# Changing a nanobody's interface with Wiskott-Aldrich syndrome protein

The target was a segment of human Wiskott-Aldrich syndrome protein, a regulator of actin assembly in blood cells. Its modelled binding site was mostly helical, with hydrophobic side chains interspersed among polar and charged ones. The binder was a nanobody of 122 residues.

Target sequence: GHMSGFKHVSHVGWDPQNGFDVNNLDPDLRSLFSRAGISEAQLTDAETSKLIYDFIEDQGGLEAVRQEMRRQ

Starting nanobody: QVQLVESGGGLVQPGGSLRLSCAASGFIENVLATGWYRQAPGKQRELVARFLFGELTIYADSVKGRFTISGDNAKNTVYLQMNSLKPEDTAVYYCNANLLSTSGRPSVRSYWGQGTQVTVSS

Modelled complex:
Amino acid sequence: GHMSGFKHVSHVGWDPQNGFDVNNLDPDLRSLFSRAGISEAQLTDAETSKLIYDFIEDQGGLEAVRQEMRRQ
Amino acid sequence: QVQLVESGGGLVQPGGSLRLSCAASGFIENVLATGWYRQAPGKQRELVARFLFGELTIYADSVKGRFTISGDNAKNTVYLQMNSLKPEDTAVYYCNANLLSTSGRPSVRSYWGQGTQVTVSS
Repeated sequence: GHMSGFKHVSHVGWDPQNGFDVNNLDPDLRSLFSRAGISEAQLTDAETSKLIYDFIEDQGGLEAVRQEMRRQ
Repeated sequence: QVQLVESGGGLVQPGGSLRLSCAASGFIENVLATGWYRQAPGKQRELVARFLFGELTIYADSVKGRFTISGDNAKNTVYLQMNSLKPEDTAVYYCNANLLSTSGRPSVRSYWGQGTQVTVSS
């Protein structure tokens, strides 16, 4: 059912098998990752992108990071 | 593999200012975050300021408006400017960095400096 797939597809376009959707990545997040030197290859690699995603979740989640970027 | 060294601590009177530096050396990969934490005697270490992806700044409520985190990528250095210091700011201040390593198995690694003492007293 649709509920079983929803958990792993985040609201900000991260997928555990394909990583971040670099073609539809939020422009603010794209800029942030680019400033950190994070490549598209890293963003689409399953293992590496999960580390980045998990780190951001520990900071309050991608939406919280996006909101903070808009305030600064 | 990575070493963080803090400097700039010392004794200062209430209302004074200090600037802490944290210099990183070694093999520096993608820096996800840098930050400053502090620990007063008998208390748990607490966040002071955090610098996410070299862009976003987050401050503890107790230091907001008085402390400023900044960075100098050319020197692999992050700073904490501390103004309007109060006795309750007395603590050992620690630098922290979270790096994404892709050398071998990918991982996020956390590095800590040895700390620098800040004492605010009349």

Numbering is sequential along each chain and follows no antibody scheme. All structures and outcomes were computed rather than measured, with each change judged by how a predictive model rated the interface. Every trial was compared with the parent sequence, meaning the best design up to that point.

All three binding loops initially touched the target. The nanobody's CDR1 lay by target Ala36, Gly37, Gln42 and Phe55. CDR2 reached from target Leu32 and Phe33 across to Gln59, Met69 and Gln72, while CDR3 covered the helix running from target Glu47 to Phe55.

## Trial 1: R50S and S107W

R50S in CDR2 with S107W in CDR3 was predicted to be strongly deleterious. Nanobody Arg50 had hydrogen-bonded to target Gln59, while nanobody Ser107 only grazed target Leu51. The variant could not be placed reliably on the target. Serine may have been too short to reach the glutamine, or tryptophan too bulky for its position, but the effects were not separated.

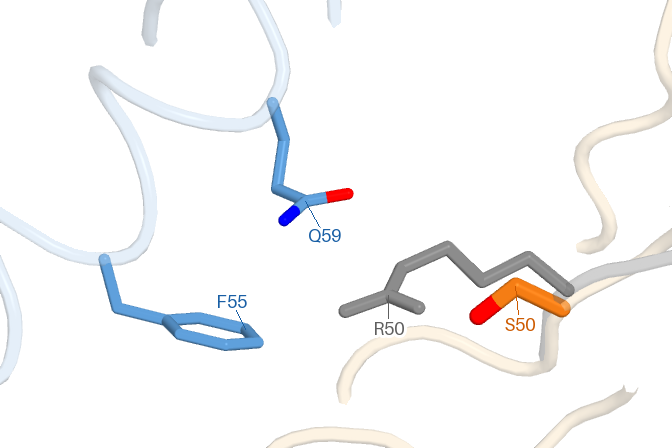
R50S is shown with target Phe55 and Gln59, with the old side chain in gray, the new one in orange and target residues in blue. Here and below, any dashes link polar atoms that lie close in one sampled model; a bond that most other predictions lack is treated as absent in the text.

## Trial 2: E55L and P106V

Pairing E55L in CDR2 with P106V in CDR3 was predicted to be neutral. Nanobody Glu55 had touched target Leu32 and formed a salt bridge with target Arg35, whereas leucine lay against target Arg35 and Met69. The new Val106 kept proline's contact with target Glu47 and added Leu51. Either the salt bridge mattered little or the new packing offset its loss.

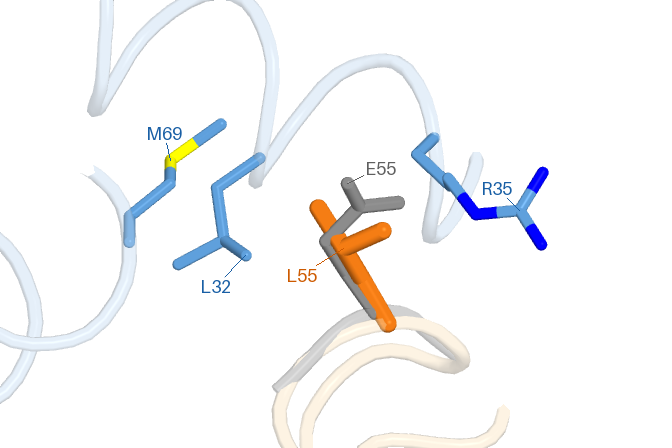
E55L is shown with target Leu32, Arg35 and Met69.

## Trial 3: F53I and T57S

The CDR2 changes F53I and T57S were together predicted to be deleterious. Nanobody Phe53 had nestled among target Leu32, Phe33, Ala36, Ile38, Phe55 and Ile56, and isoleucine reached only Leu32, Phe33 and Ile56. Nanobody Ser57 kept the backbone hydrogen bond to target Gln72 but lost threonine's side-chain bond. Poorer filling of the hydrophobic pocket was a plausible cause, though neither change was isolated.

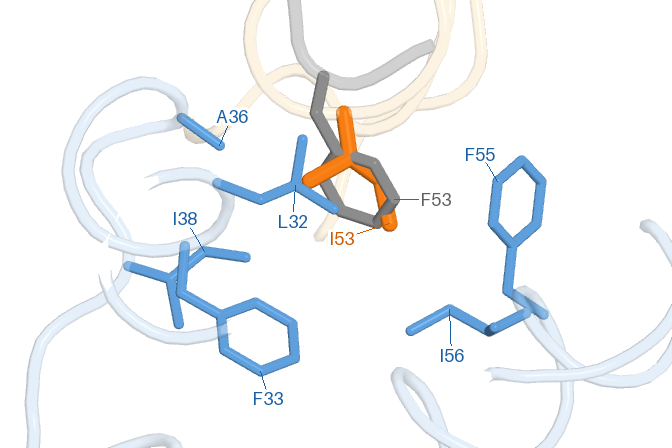
F53I is shown with target Leu32, Phe33, Ala36, Ile38, Phe55 and Ile56.

## Trial 4: T57I

On its own, T57I was predicted to be neutral. Lacking a hydroxyl, isoleucine gave up the side-chain hydrogen bond to target Gln72. The backbone bond remained, and nanobody Leu56 gained a contact with the same glutamine. The hydroxyl therefore seemed dispensable.

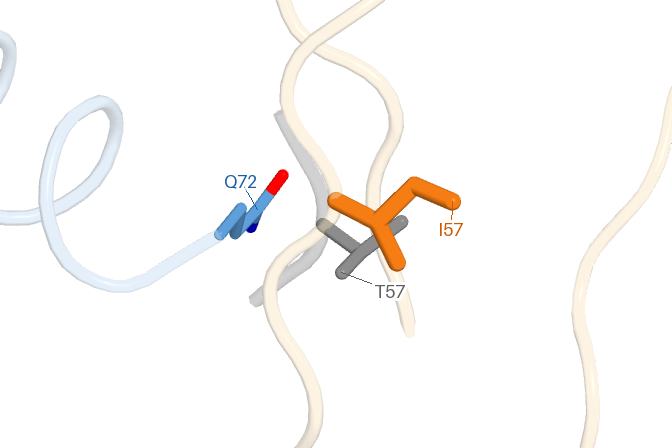
T57I is shown with target Gln72.

## Trial 5: L32V and L100V

A strongly deleterious effect was predicted for L32V in CDR1 with L100V in CDR3. Nanobody Leu32 had rested on target Phe55, and nanobody Leu100 on target Thr48, Leu51 and Ile52. No dependable binding arrangement emerged for the variant. Valine is shorter and branches closer to the backbone, so it may have fallen short of this helix at either position.

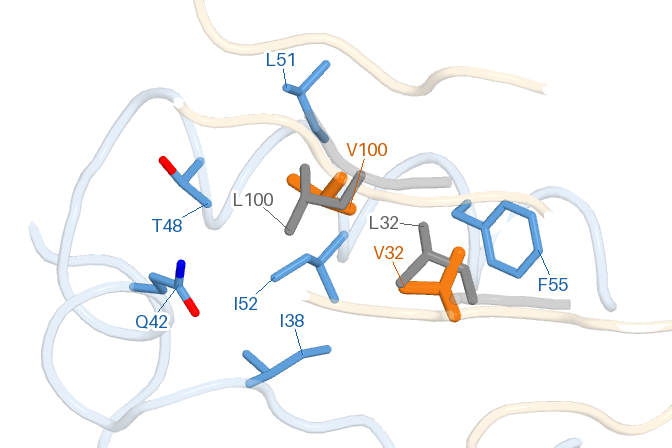
L100V and L32V are shown with target Ile38, Gln42, Thr48, Leu51, Ile52 and Phe55.

## Trial 6: V108I

V108I in CDR3 was predicted to be neutral. Valine had touched target Leu51, and the larger isoleucine also reached target Phe55. However, nanobody Leu100 lost its contact with target Leu51, suggesting that packing had been redistributed with little net gain.

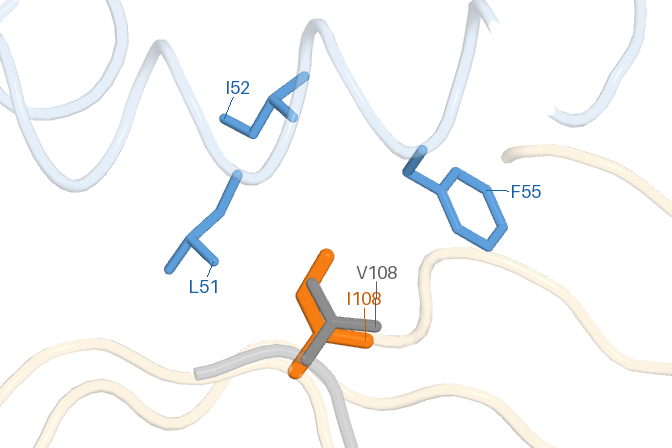
V108I is shown with target Leu51, Ile52 and Phe55.

## Trial 7: L52Q and E55R

For L52Q and E55R, both in CDR2, the prediction was neutral. Nanobody Leu52 had contacted target Phe55 and Gln59; glutamine left the ring but hydrogen-bonded to Gln59. Nanobody Arg55 forfeited the salt bridge, stayed against target Leu32 and Arg35, and bonded to the backbone of target Met69. The backbone of nanobody Gly54 also bonded to target Arg35. These new hydrogen bonds may have balanced the losses.

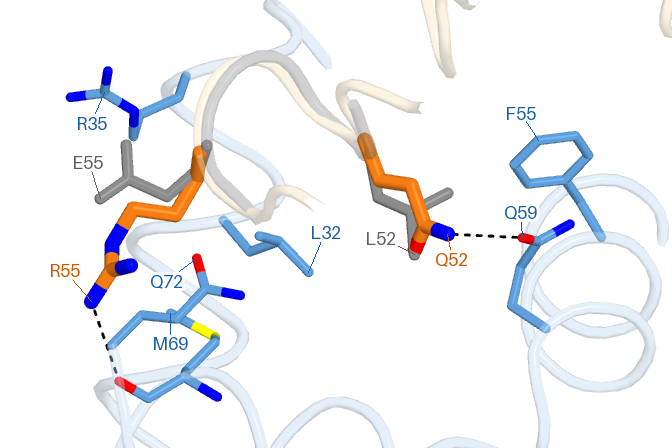
E55R and L52Q are shown with target Leu32, Arg35, Phe55, Gln59, Met69 and Gln72.

## Trial 8: L52K

L52K was predicted to be strongly deleterious. Lysine stayed against target Gln59 but lost target Phe55. Glutamine had also lost that contact, so this alone was an incomplete explanation. Lysine made no compensating hydrogen bond, and its positive charge may have been poorly accommodated beside a hydrophobic surface.

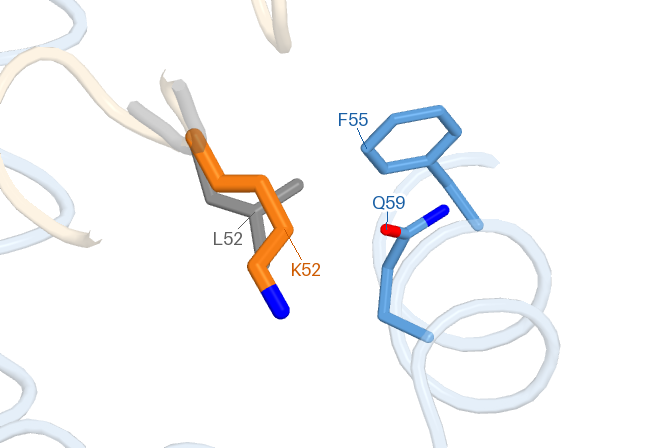
L52K is shown with target Phe55 and Gln59.

## Trial 9: L56I

The CDR2 change L56I was predicted to be beneficial. Leucine had lain against target Val65 and Met69, and isoleucine kept both while adding target Leu32 and Glu68. Since the two side chains are equal in size and similarly hydrophobic, the gain probably came from a better-fitting shape. This variant became the parent sequence.

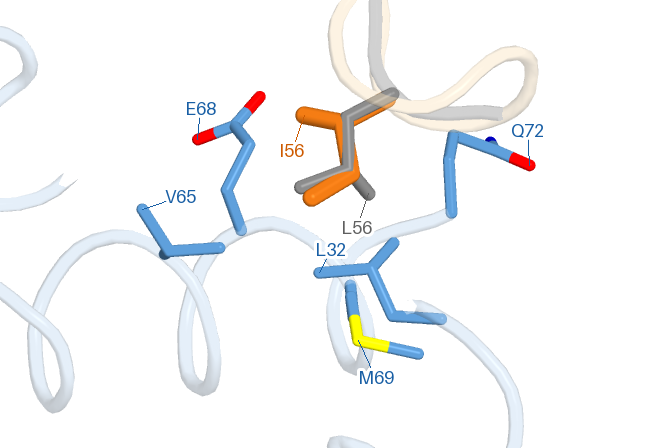
L56I is shown with target Leu32, Val65, Glu68, Met69 and Gln72.

## Trial 10: L100Y and R105I

In CDR3, L100Y with R105I was predicted to be strongly deleterious. Tyrosine kept target Thr48 but exchanged the hydrophobic Leu51 and Ile52 for the polar Gln42. Nanobody Ile105 lost arginine's salt bridge to target Glu47 and found no lasting partner. Nanobody Pro106 also left that glutamate, and nanobody Asn30 lost its bonds to the backbone of target Ala36 and Gly37. The disturbance thus spread beyond CDR3, and either change could have contributed.

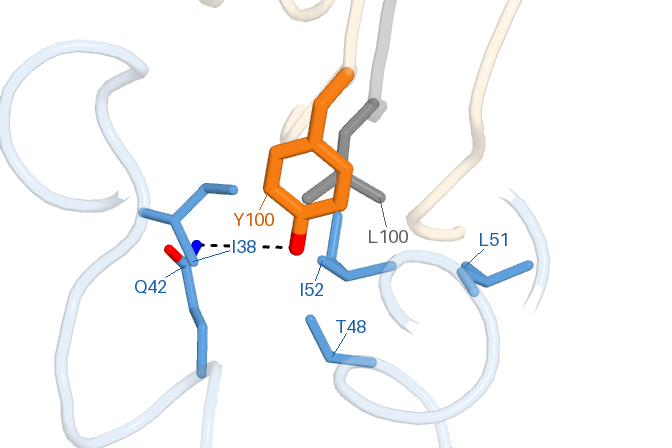
L100Y is shown with target Ile38, Gln42, Thr48, Leu51 and Ile52.

## Trial 11: F53L and V108I

Combining F53L with V108I was predicted to be deleterious. In the pocket, nanobody Leu53 retained target Leu32, Ala36 and Ile56 but lost Phe33, Ile38 and Phe55. Nanobody Ile108 again added target Phe55, while nanobody Leu100 lost target Leu51. Losing the aromatic ring was a possible cause, but V108I had been neutral only in an earlier parent sequence and could not be excluded.

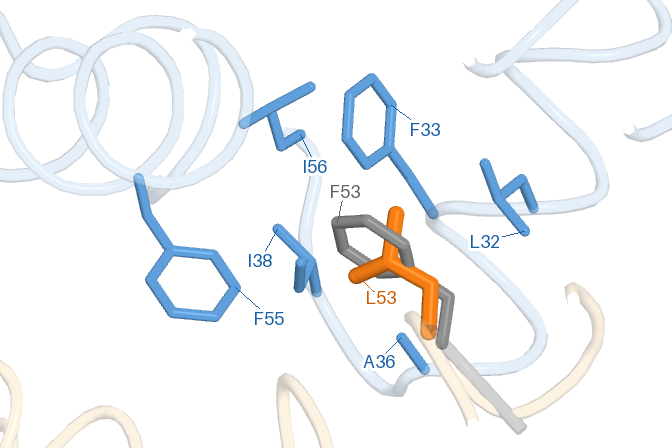
F53L is shown with target Leu32, Phe33, Ala36, Ile38, Phe55 and Ile56.

## Trial 12: N30V and E55S

N30V in CDR1 and E55S in CDR2 were jointly predicted to be beneficial. Nanobody Asn30 had touched target Ile38 and hydrogen-bonded to target Gln42 and the backbone of Ala36 and Gly37. Valine kept only the Ile38 contact. Nanobody Ser55 remained against target Arg35 without a salt bridge.

The contacts did not explain the gain. Polar groups must shed water to pair at an interface, so the lost bonds may have been worth little. Neither change could be credited alone, and both joined L56I in the parent sequence.

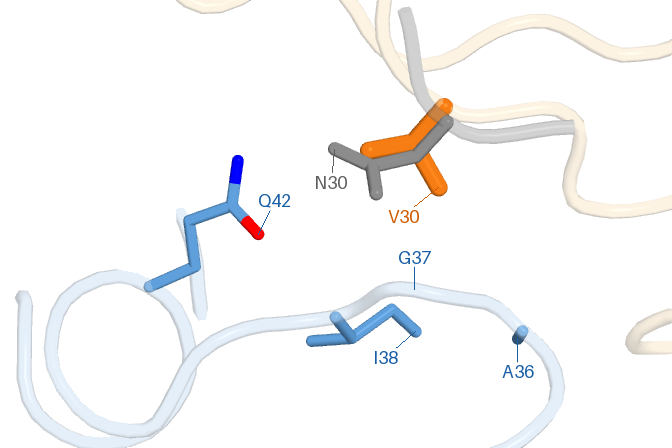
N30V is shown with target Ala36, Gly37, Ile38 and Gln42.

## Trial 13: F53L

Made alone in this parent sequence, F53L was predicted to be neutral. Of the ring's pocket contacts, leucine retained just target Leu32 and Ala36, and nanobody Ala33 lost target Phe55. This tolerance was not evident from the contacts. The contrast with trial 11 could have reflected the absence of V108I or the changed parent sequence.

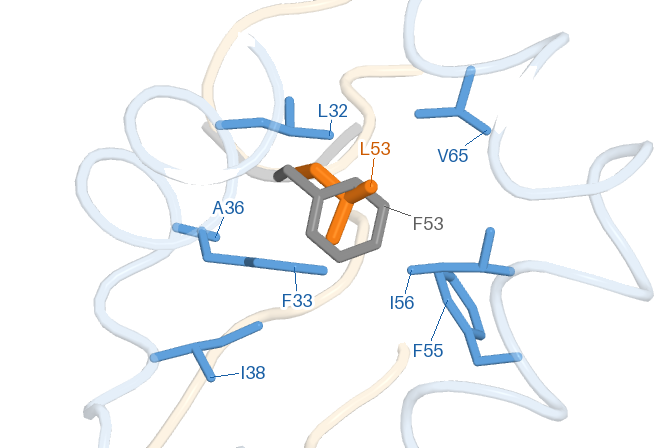
F53L is shown with target Leu32, Phe33, Ala36, Ile38, Phe55, Ile56 and Val65.

## Trial 14: S107A

A neutral effect was predicted for S107A. Like serine, alanine merely brushed target Leu51, so the hydroxyl at this peripheral CDR3 position apparently contributed little.

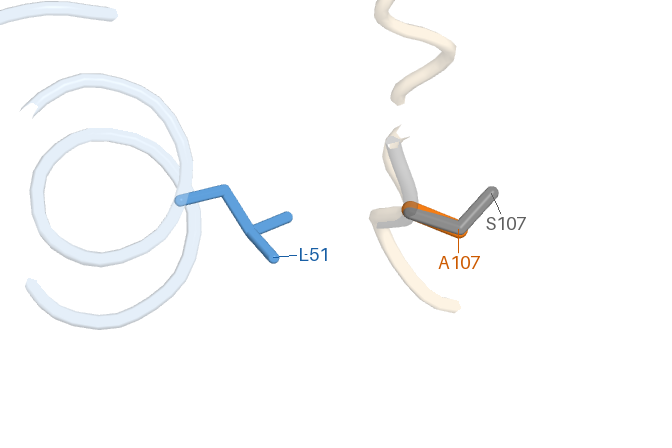
S107A is shown with target Leu51.

## Trial 15: T57I

Repeated in the newer parent sequence, T57I was again predicted to be neutral. The side-chain hydrogen bond to target Gln72 disappeared and the backbone bond persisted, supporting the earlier inference about threonine's hydroxyl.

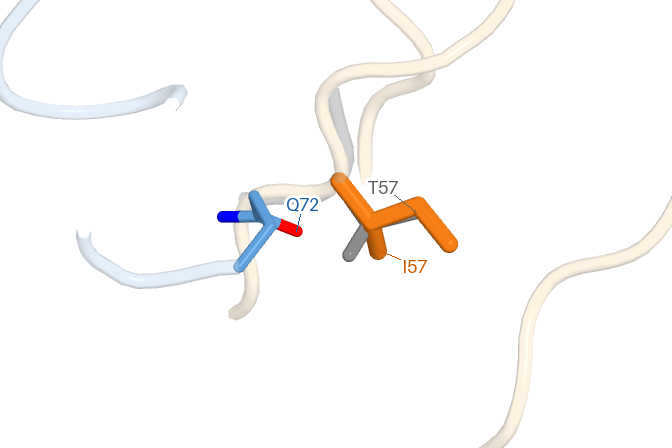
T57I is shown with target Gln72.

## Trial 16: L100H

L100H was predicted to be strongly deleterious. Histidine kept target Leu51 but lost Thr48 and Ile52. Its flat, polar ring probably suited this largely nonpolar patch poorly. This single change implicated nanobody position 100 directly, consistent with the paired trials involving valine and tyrosine.

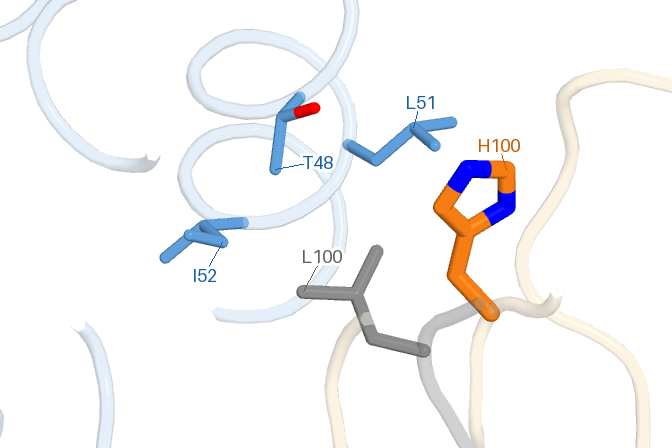
L100H is shown with target Thr48, Leu51 and Ile52.

## Trial 17: L32F and P106I

Together, L32F in CDR1 and P106I in CDR3 were predicted to be deleterious. Nanobody Phe32 added target Ile52 to the existing Phe55 contact, and nanobody Ile106 added target Thr48 and Leu51 to Glu47. Elsewhere, nanobody Arg50 lost its bond to target Gln59, nanobody Phe53 lost target Phe33, and nanobody Leu100 lost target Thr48. The extra bulk may have displaced established contacts.

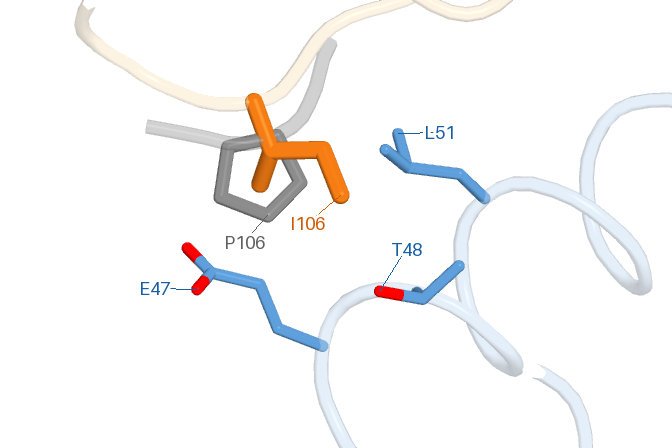
P106I is shown with target Glu47, Thr48 and Leu51.

## The final design

The best design carried N30V, E55S and L56I. It was predicted to be far better than the starting nanobody, and its interface was modelled with confidence.

Final nanobody: QVQLVESGGGLVQPGGSLRLSCAASGFIEVVLATGWYRQAPGKQRELVARFLFGSITIYADSVKGRFTISGDNAKNTVYLQMNSLKPEDTAVYYCNANLLSTSGRPSVRSYWGQGTQVTVSS

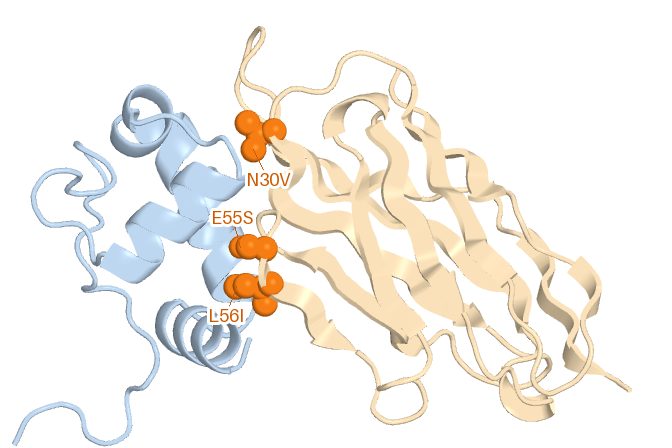
The final complex is shown with the target in pale blue, the nanobody in pale orange and the side chains that differ from the start as orange spheres.

## What this target wants from a binder

The predictions favored closely fitted hydrophobic side chains. The clearest preferences were nanobody Leu100, against target Thr48, Leu51 and Ile52, and nanobody Ile56, finally against target Leu32, Glu68 and Met69. Nanobody Phe53 filled the pocket around target Phe33 most fully, although leucine was tolerated in one setting. Nanobody Leu32, Ala33, Leu52 and Asn98 surrounded target Phe55.

Among polar contacts, the predictions supported keeping nanobody Arg50 by target Gln59 and nanobody Arg105 by target Glu47, though neither was changed alone. The salt bridge to target Arg35 appeared unnecessary, and the favored design paired a hydrophobic valine at nanobody position 30 with a small serine at 55. Nanobody positions 57, 107 and 108 accepted modest changes without gain.

The predictions argued against lysine at nanobody position 52 and histidine at 100. From paired changes only, they also discouraged valine or tyrosine at 100, resizing nanobody Leu32, and tryptophan at 107. Added contacts were a poor guide when neighboring residues lost theirs.